A nanobody against the ribosomal protein uS17c

The surface this nanobody covers is built mostly from strands of its target, the fungal small ribosomal subunit protein uS17c. It mixes nonpolar side chains with charged ones and takes in part of a neighbouring loop.

The target sequence is MRQNLVGMVVSTAMQKTVKVKVPRLKVHKLTQKEMLSHKNYLAHDESGSCILGDIVRIQACRPLSKKKHFSVAEVMKKARTYTDPETGKILQ

The starting nanobody is DVQLQESGGGSVQAGGSLTLSCTASGLLIRYSTMGWYRQAPGKERELIATISTFGRPKYKDSVQGRFIITRDNTGDNTKSTVTLQMNRLKPEDTAVYYCNTRSLMTGEETWGQGTRVTVSS

Structure prediction before any mutation:
Amino acid sequence: MRQNLVGMVVSTAMQKTVKVKVPRLKVHKLTQKEMLSHKNYLAHDESGSCILGDIVRIQACRPLSKKKHFSVAEVMKKARTYTDPETGKILQ
Amino acid sequence: DVQLQESGGGSVQAGGSLTLSCTASGLLIRYSTMGWYRQAPGKERELIATISTFGRPKYKDSVQGRFIITRDNTGDNTKSTVTLQMNRLKPEDTAVYYCNTRSLMTGEETWGQGTRVTVSS
């Protein structure tokens, strides 16, 4: 069964590749304090349509590069954007 | 999108109890803080209780000791239910009570439609 992870796109700077922040709950062993942490994954984005803030499902695949072992399988929720009425720019 | 379903409001005599419930459904809802706000007529909306992703509550002084917030997470990180047990209610607790979520991932807030609580003398 191929591993699936859900996270938020936090970088689109690389061509056809996104960085995805996947949340984790951790318990600090010594203090027993529960903490929210994350791990970042590189995922292939063939269409190039992901934007910052998108919630995506990434799926394990054969290695596409040294650090890219996942691909975007589904955009589960698009980031909220709006268009600046003066410039026409799409803002987040 | 996050969906909130609130229930449990109504009218009660002073000294009585009510339980409010709020079920939040959405992607990664497990990683959101949740809470209750209230707004009395002519007053600003105020935060009265929060509960962390792992169930640690915090209360406003005016409700400390009378209100109990708890959280149950289910559904593969996509559903959380928060319960507010309100005891020893006073007429000044009369307000519309709002459930709120705030994503720790995105900062996005979602608000319920509000549940009226009326406490009579």

Numbering runs sequentially along each chain and follows no antibody scheme. All structures and binding outcomes here are computer predictions, not measurements.

At the start, the binder's CDR1 loop sets Leu27, Leu28, Arg30 and Tyr31 against nonpolar target residues. Phe54 in CDR2 meets target Glu34. In CDR3, Leu104 touches target Leu36, Met105 touches target Lys21 and Pro23, and Glu108 forms salt bridges with target Lys77 and Arg80. Each design makes swaps in the parent, the best binder so far.

With Leu27Phe/Thr53Phe/Phe54Tyr, the binder is predicted to fall far short of the parent. In the parent, Leu27 rests against target Ile55 and Met76, while Thr53 has no regular partner. All the new side chains are larger, so crowding is plausible, but the model finds no reliable arrangement in which to check.

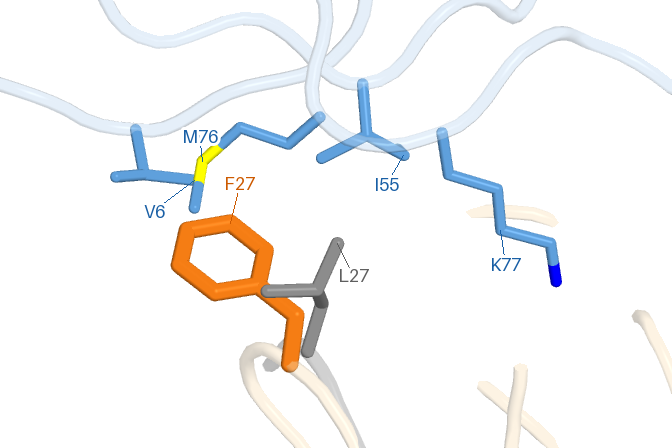
Leu27Phe is overlaid on the parent's pose near target Ile55 and Met76, with the old side chain gray, the new one orange and target residues blue. These views use one predicted model apiece and draw its polar contacts as dashes; the discussion ignores those that don't recur across predictions.

Leu28Gly/Tyr31Arg/Phe54Leu renders the binder far less potent in the prediction, with no dependable placement. Glycine removes the side chain that covers target Val6 and Ile55. Arginine brings charge where Tyr31 meets target Pro23, Leu25 and Leu36. Either could cost nonpolar contact.

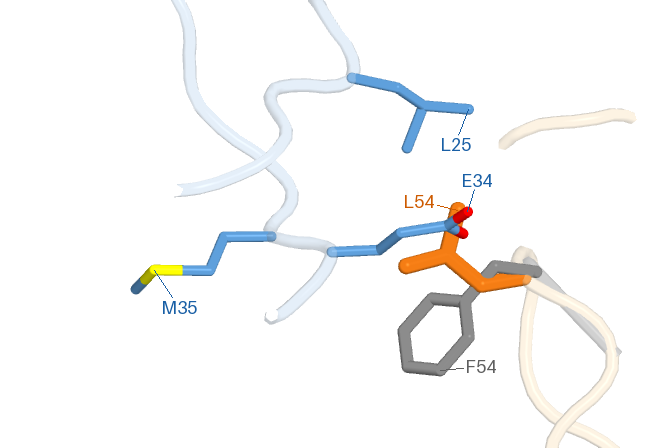
Phe54Leu is overlaid on the parent's pose near target Leu25, Glu34 and Met35.

The Tyr31Pro/Phe54Gln variant is expected to bind far less tightly than the parent, and its position is again uncertain. The rings facing target Leu36 and Glu34 are gone, and proline may also distort CDR1 by restricting its backbone.

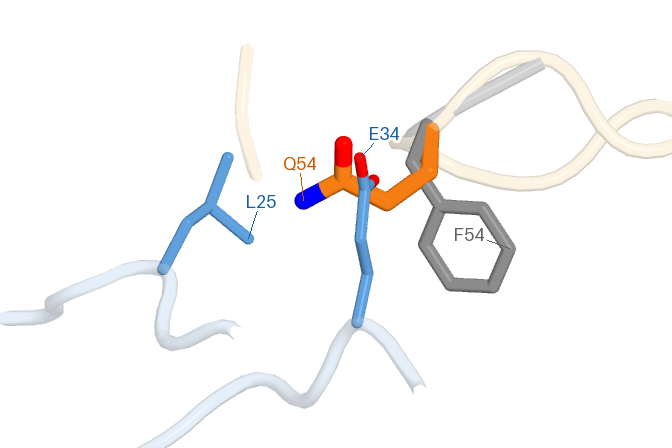
Phe54Gln is overlaid on the parent's pose near target Leu25 and Glu34.

Given Leu28Met/Phe54Asp, the modelled binder underperforms the parent. Met28 keeps target Val6 but trades Ile55 for Pro23. Asp54 stays against target Glu34, pairing like charges. Binder Arg30 gains a salt bridge to that glutamate, apparently without making up the difference.

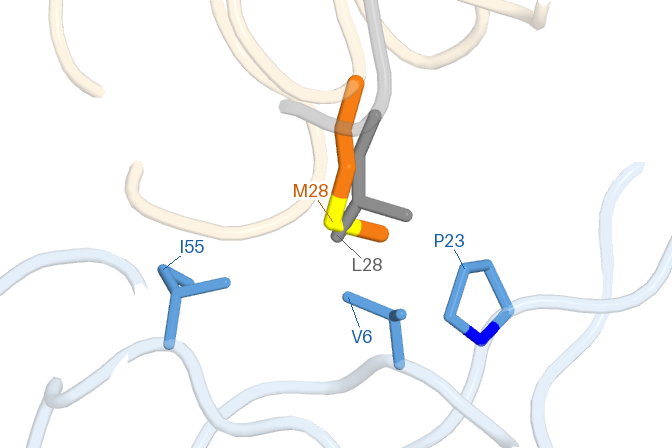
Leu28Met is shown with target Val6, Pro23 and Ile55.

Thr53Ile/Met105Phe/Thr106Asp makes the binder far more potent by prediction, and this design becomes the parent. Ile53 reaches target Leu25, where threonine had no lasting contact. Phe105 leaves target Lys21 and spreads across Val6, Gly7, Pro23 and Ile55, a nonpolar patch that should suit a flat ring. Asp106 only grazes target Met8 and Lys77.

The binder also shifts, and its Ser52 gains a hydrogen bond to target Glu34. Binder Leu28 moves from target Val6 to Met76, while binder Tyr31 loses target Pro23. Better nonpolar coverage is a reasonable explanation, though no single swap can take the credit.

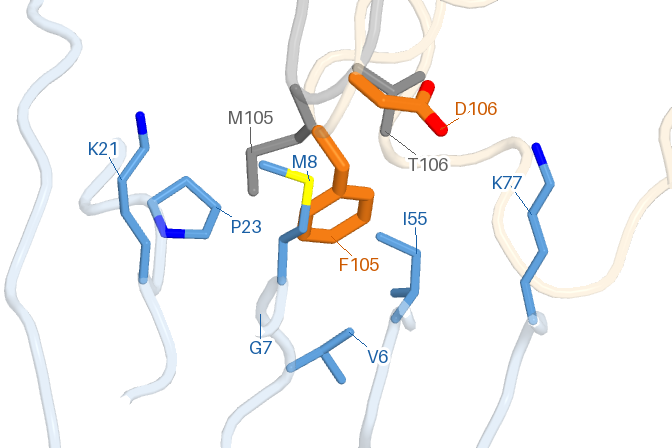
Met105Phe and Thr106Asp are shown with target Val6, Gly7, Met8, Pro23, Ile55 and Lys77.

Leu28Arg/Leu104Ile/Glu108Val gives much weaker predicted binding than the parent, with no settled geometry. Arginine puts charge where leucine meets target Ile55 and Met76, and valine cannot form salt bridges with target Lys77 and Arg80. Isoleucine also reshapes the side chain facing target Leu25 and Leu36.

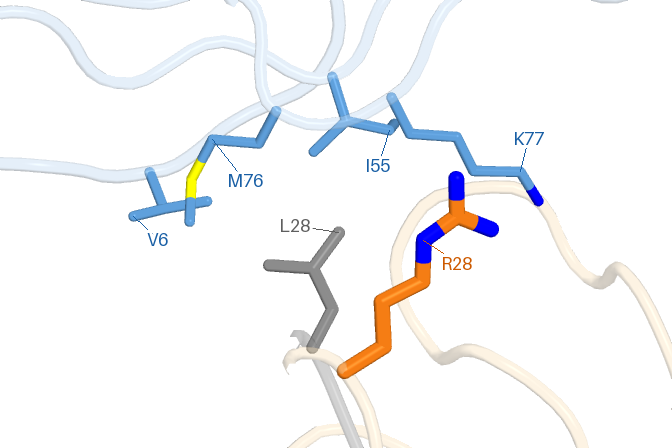
Leu28Arg is overlaid on the parent's pose near target Ile55, Met76 and Lys77.

Carrying Leu28Tyr/Ile53Leu/Phe105Arg, the binder performs far below the parent in the model, which cannot place it reliably. Arginine seems a poor match for the nonpolar patch under Phe105, and tyrosine may be too bulky beside target Ile55 and Met76.

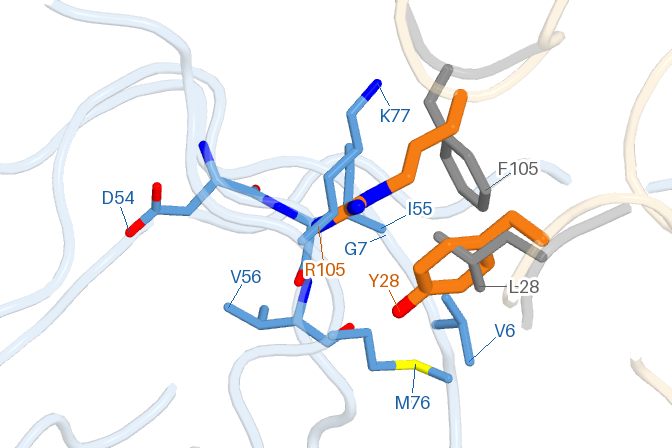
Leu28Tyr and Phe105Arg are overlaid on the parent's pose near target Val6, Gly7, Ile55 and Met76.

Leu28Val/Lys58Arg lowers the binder's computed potency. Valine keeps leucine's partners, target Ile55 and Met76, and neither residue at binder position 58 holds a contact. Binder Phe105 even gains target Met8, so the contacts do not explain this loss.

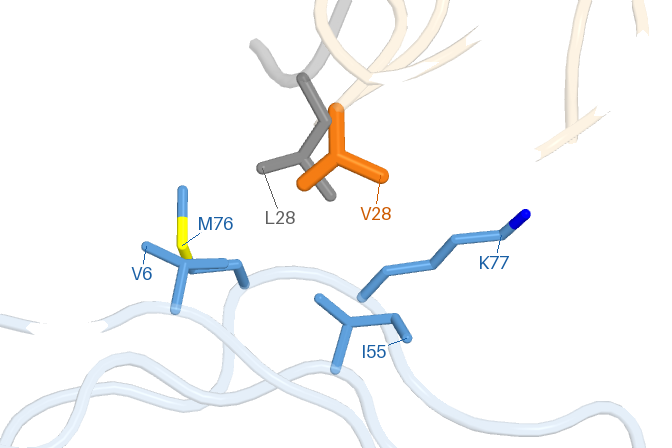
Leu28Val is shown with target Val6, Ile55, Met76 and Lys77.

The Ser52Asn/Phe54Lys/Glu108Lys variant should bind less tightly than the parent, according to the model. Asn52 preserves the hydrogen bond to target Glu34. However, Lys54 only brushes target Leu25, where phenylalanine covered Leu25, Lys26, Val27 and Glu34. Lys108 gives up the salt bridges to target Lys77 and Arg80, and the binder shifts. Both lost coverage and reversed charge may contribute.

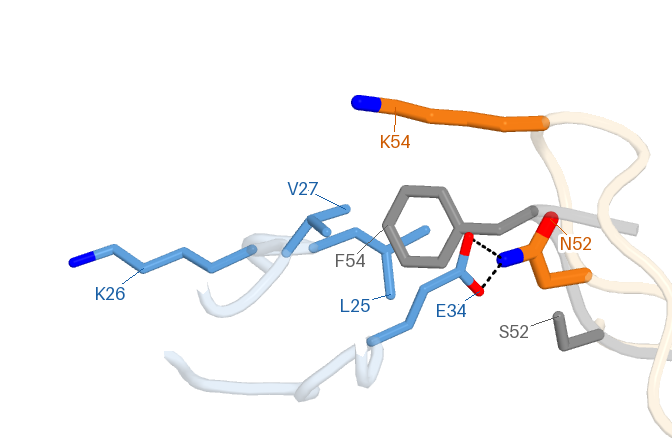
Phe54Lys and Ser52Asn are shown with target Leu25, Lys26, Val27 and Glu34.

With Tyr31His/Phe54Trp/Phe105His, the binder trails the parent in the prediction. His31 sits more firmly on target Val6 than tyrosine does, but Trp54, despite its size, retains only target Leu25. His105 loses target Gly7, and its more polar ring probably suits that patch less well.

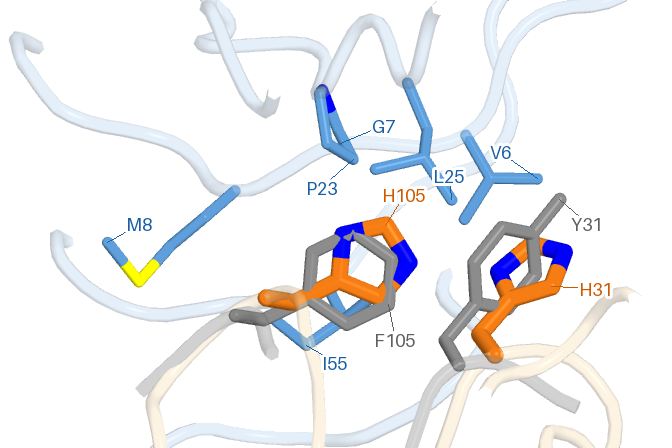
Phe105His and Tyr31His are shown with target Val6, Gly7, Pro23, Leu25 and Ile55.

Ser32Tyr/Phe54Arg renders the binder more potent in the model, and both swaps carry forward. Tyr32 just reaches target Lys77, where serine had no partner. Arg54 covers less than phenylalanine but lies against target Leu25 and hydrogen-bonds to its backbone, something the earlier lysine does not do. Binder Leu104 loses Leu25 but gains a backbone hydrogen bond with target His38, and binder Phe105 and Asp106 settle onto target Met8. These new contacts may outweigh those lost.

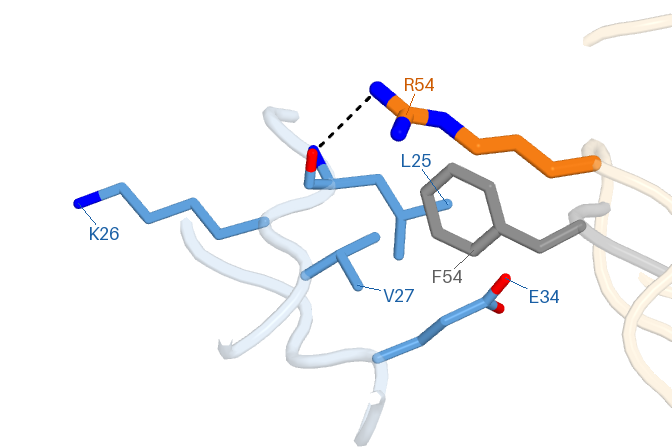
Phe54Arg is shown with target Leu25, Lys26, Val27 and Glu34.

Leu27Ala/Leu28Ser/Tyr32Thr is predicted to bind far less tightly than the parent. Position 27 trades target Met76 for Lys77, Ser28 only skims target Ile55 and Met76, and Thr32 finds no partner. Binder Glu108 also loses its salt bridge to Lys77. The smaller side chains probably leave this nonpolar surface poorly covered.

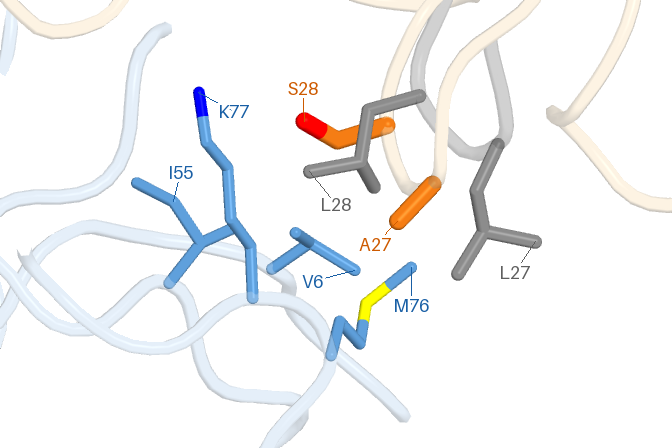
Leu28Ser and Leu27Ala are shown with target Val6, Ile55, Met76 and Lys77.

Given Leu28Ser/Phe105Trp, the binder badly underperforms the parent in the calculation, and no trustworthy complex emerges. Serine again withdraws nonpolar bulk from target Ile55 and Met76, while tryptophan may overfill the space that phenylalanine occupies.

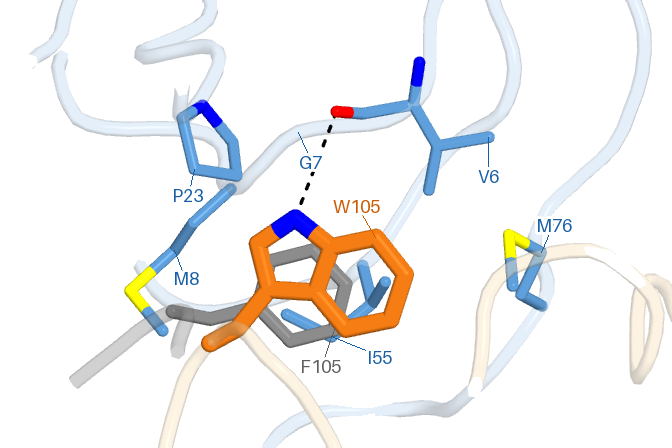
Phe105Trp is overlaid on the parent's pose near target Val6, Gly7, Met8, Pro23 and Ile55.

Ser52Val/Arg56Gly/Phe105Val leaves the binder far less potent by prediction. Val105 touches the same target residues as phenylalanine, so the clearer changes lie in CDR2. Val52 cannot hydrogen-bond to target Glu34, and Gly56 loses arginine's contact with Glu34 and its hydrogen bond to the backbone of target Gln32. The binder shifts and its Arg54 leaves target Leu25. A new salt bridge from binder Asp106 to target Lys77 evidently does not compensate.

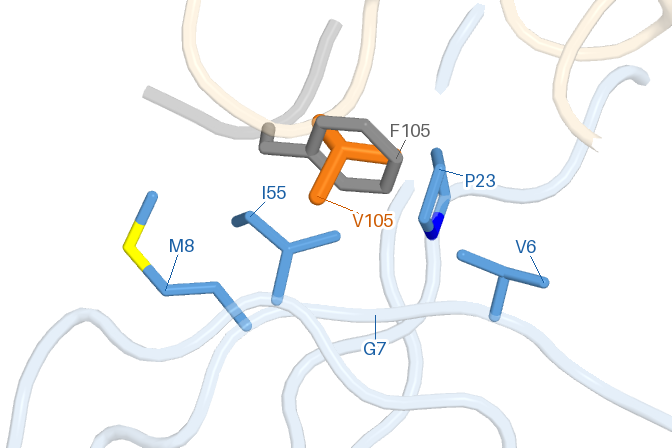
Phe105Val is shown with target Val6, Gly7, Met8, Pro23 and Ile55.

The Leu28Gln/Leu104Phe/Asp106Tyr variant has much weaker modelled binding than the parent and no well-defined placement. Glutamine brings a polar group to target Ile55 and Met76. The added rings may crowd CDR3, where Leu104 meets target Pro23 and Leu36 and Asp106 meets target Met8.

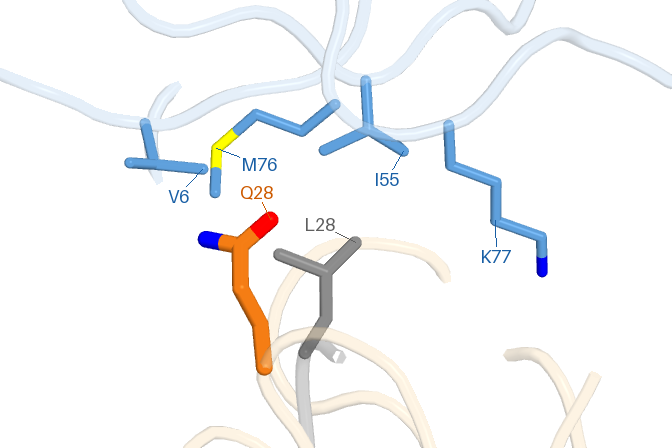
Leu28Gln is overlaid on the parent's pose near target Val6, Ile55 and Met76.

With Leu27Glu/Leu28Val/Thr33Asp, the binder is predicted to outperform the parent, and these swaps are kept. Glu27 leaves target Met76 for Lys77, a sensible charge match although no salt bridge appears. Val28 holds target Ile55 and Met76 and adds Lys77, while position 33 still has no partner. Binder Phe105 gains backbone hydrogen bonds with target Lys21 and His38, perhaps offsetting the lost links from binder Arg56 to target Gln32 and binder Glu108 to Lys77. Leu28Val also appears in an earlier losing design, so it cannot be credited alone.

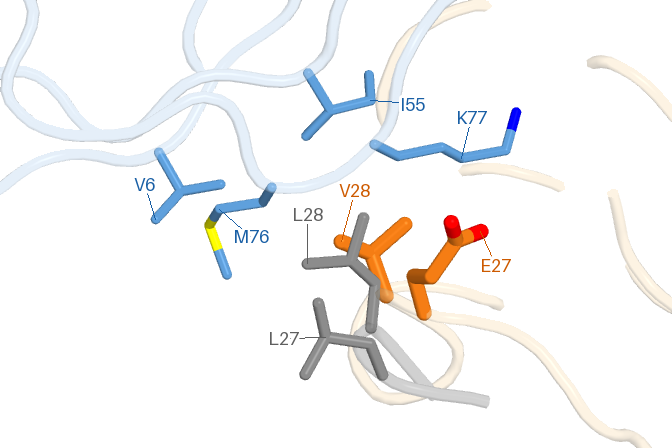
Leu28Val and Leu27Glu are shown with target Val6, Ile55, Met76 and Lys77.

This last design is the best overall, with a confidently modelled interface and far stronger predicted binding than the start. It carries Leu27Glu/Leu28Val/Ser32Tyr/Thr33Asp/Thr53Ile/Phe54Arg/Met105Phe/Thr106Asp.

Its sequence is DVQLQESGGGSVQAGGSLTLSCTASGEVIRYYDMGWYRQAPGKERELIATISIRGRPKYKDSVQGRFIITRDNTGDNTKSTVTLQMNRLKPEDTAVYYCNTRSLFDGEETWGQGTRVTVSS

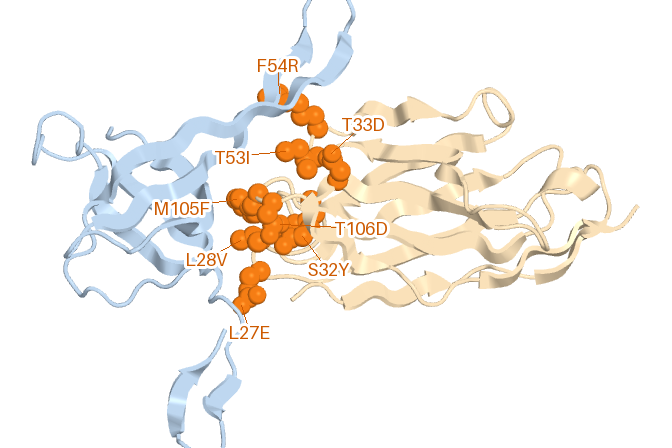
The final complex shows the target in pale blue, the binder in pale orange and the side chains changed from the start as orange spheres.

The predictions favor a binder that covers the target's nonpolar patches and secures their edges with hydrogen bonds. In CDR3, that means phenylalanine at 105 over target Val6, Gly7, Met8, Pro23 and Ile55, beside leucine at 104 against target Pro23 and Leu36. In CDR1, they favor leucine or valine at 28 against target Ile55 and Met76, with tyrosine retained at 31. In CDR2, they favor isoleucine at 53 and arginine at 54 on target Leu25, with serine at 52 and arginine at 56 engaging target Glu34. Acidic binder residues suit target Lys77 and Arg80, though the partners vary, and Glu27 and Asp1 fill those roles in the final design.

The predictions argue against tiny, polar or bulky residues at binder position 28, replacing the phenylalanine at 105, placing an acid against target Glu34, and stripping CDR2 of its hydrogen bonds. Because every design combines swaps, these preferences remain inferences about the individual positions.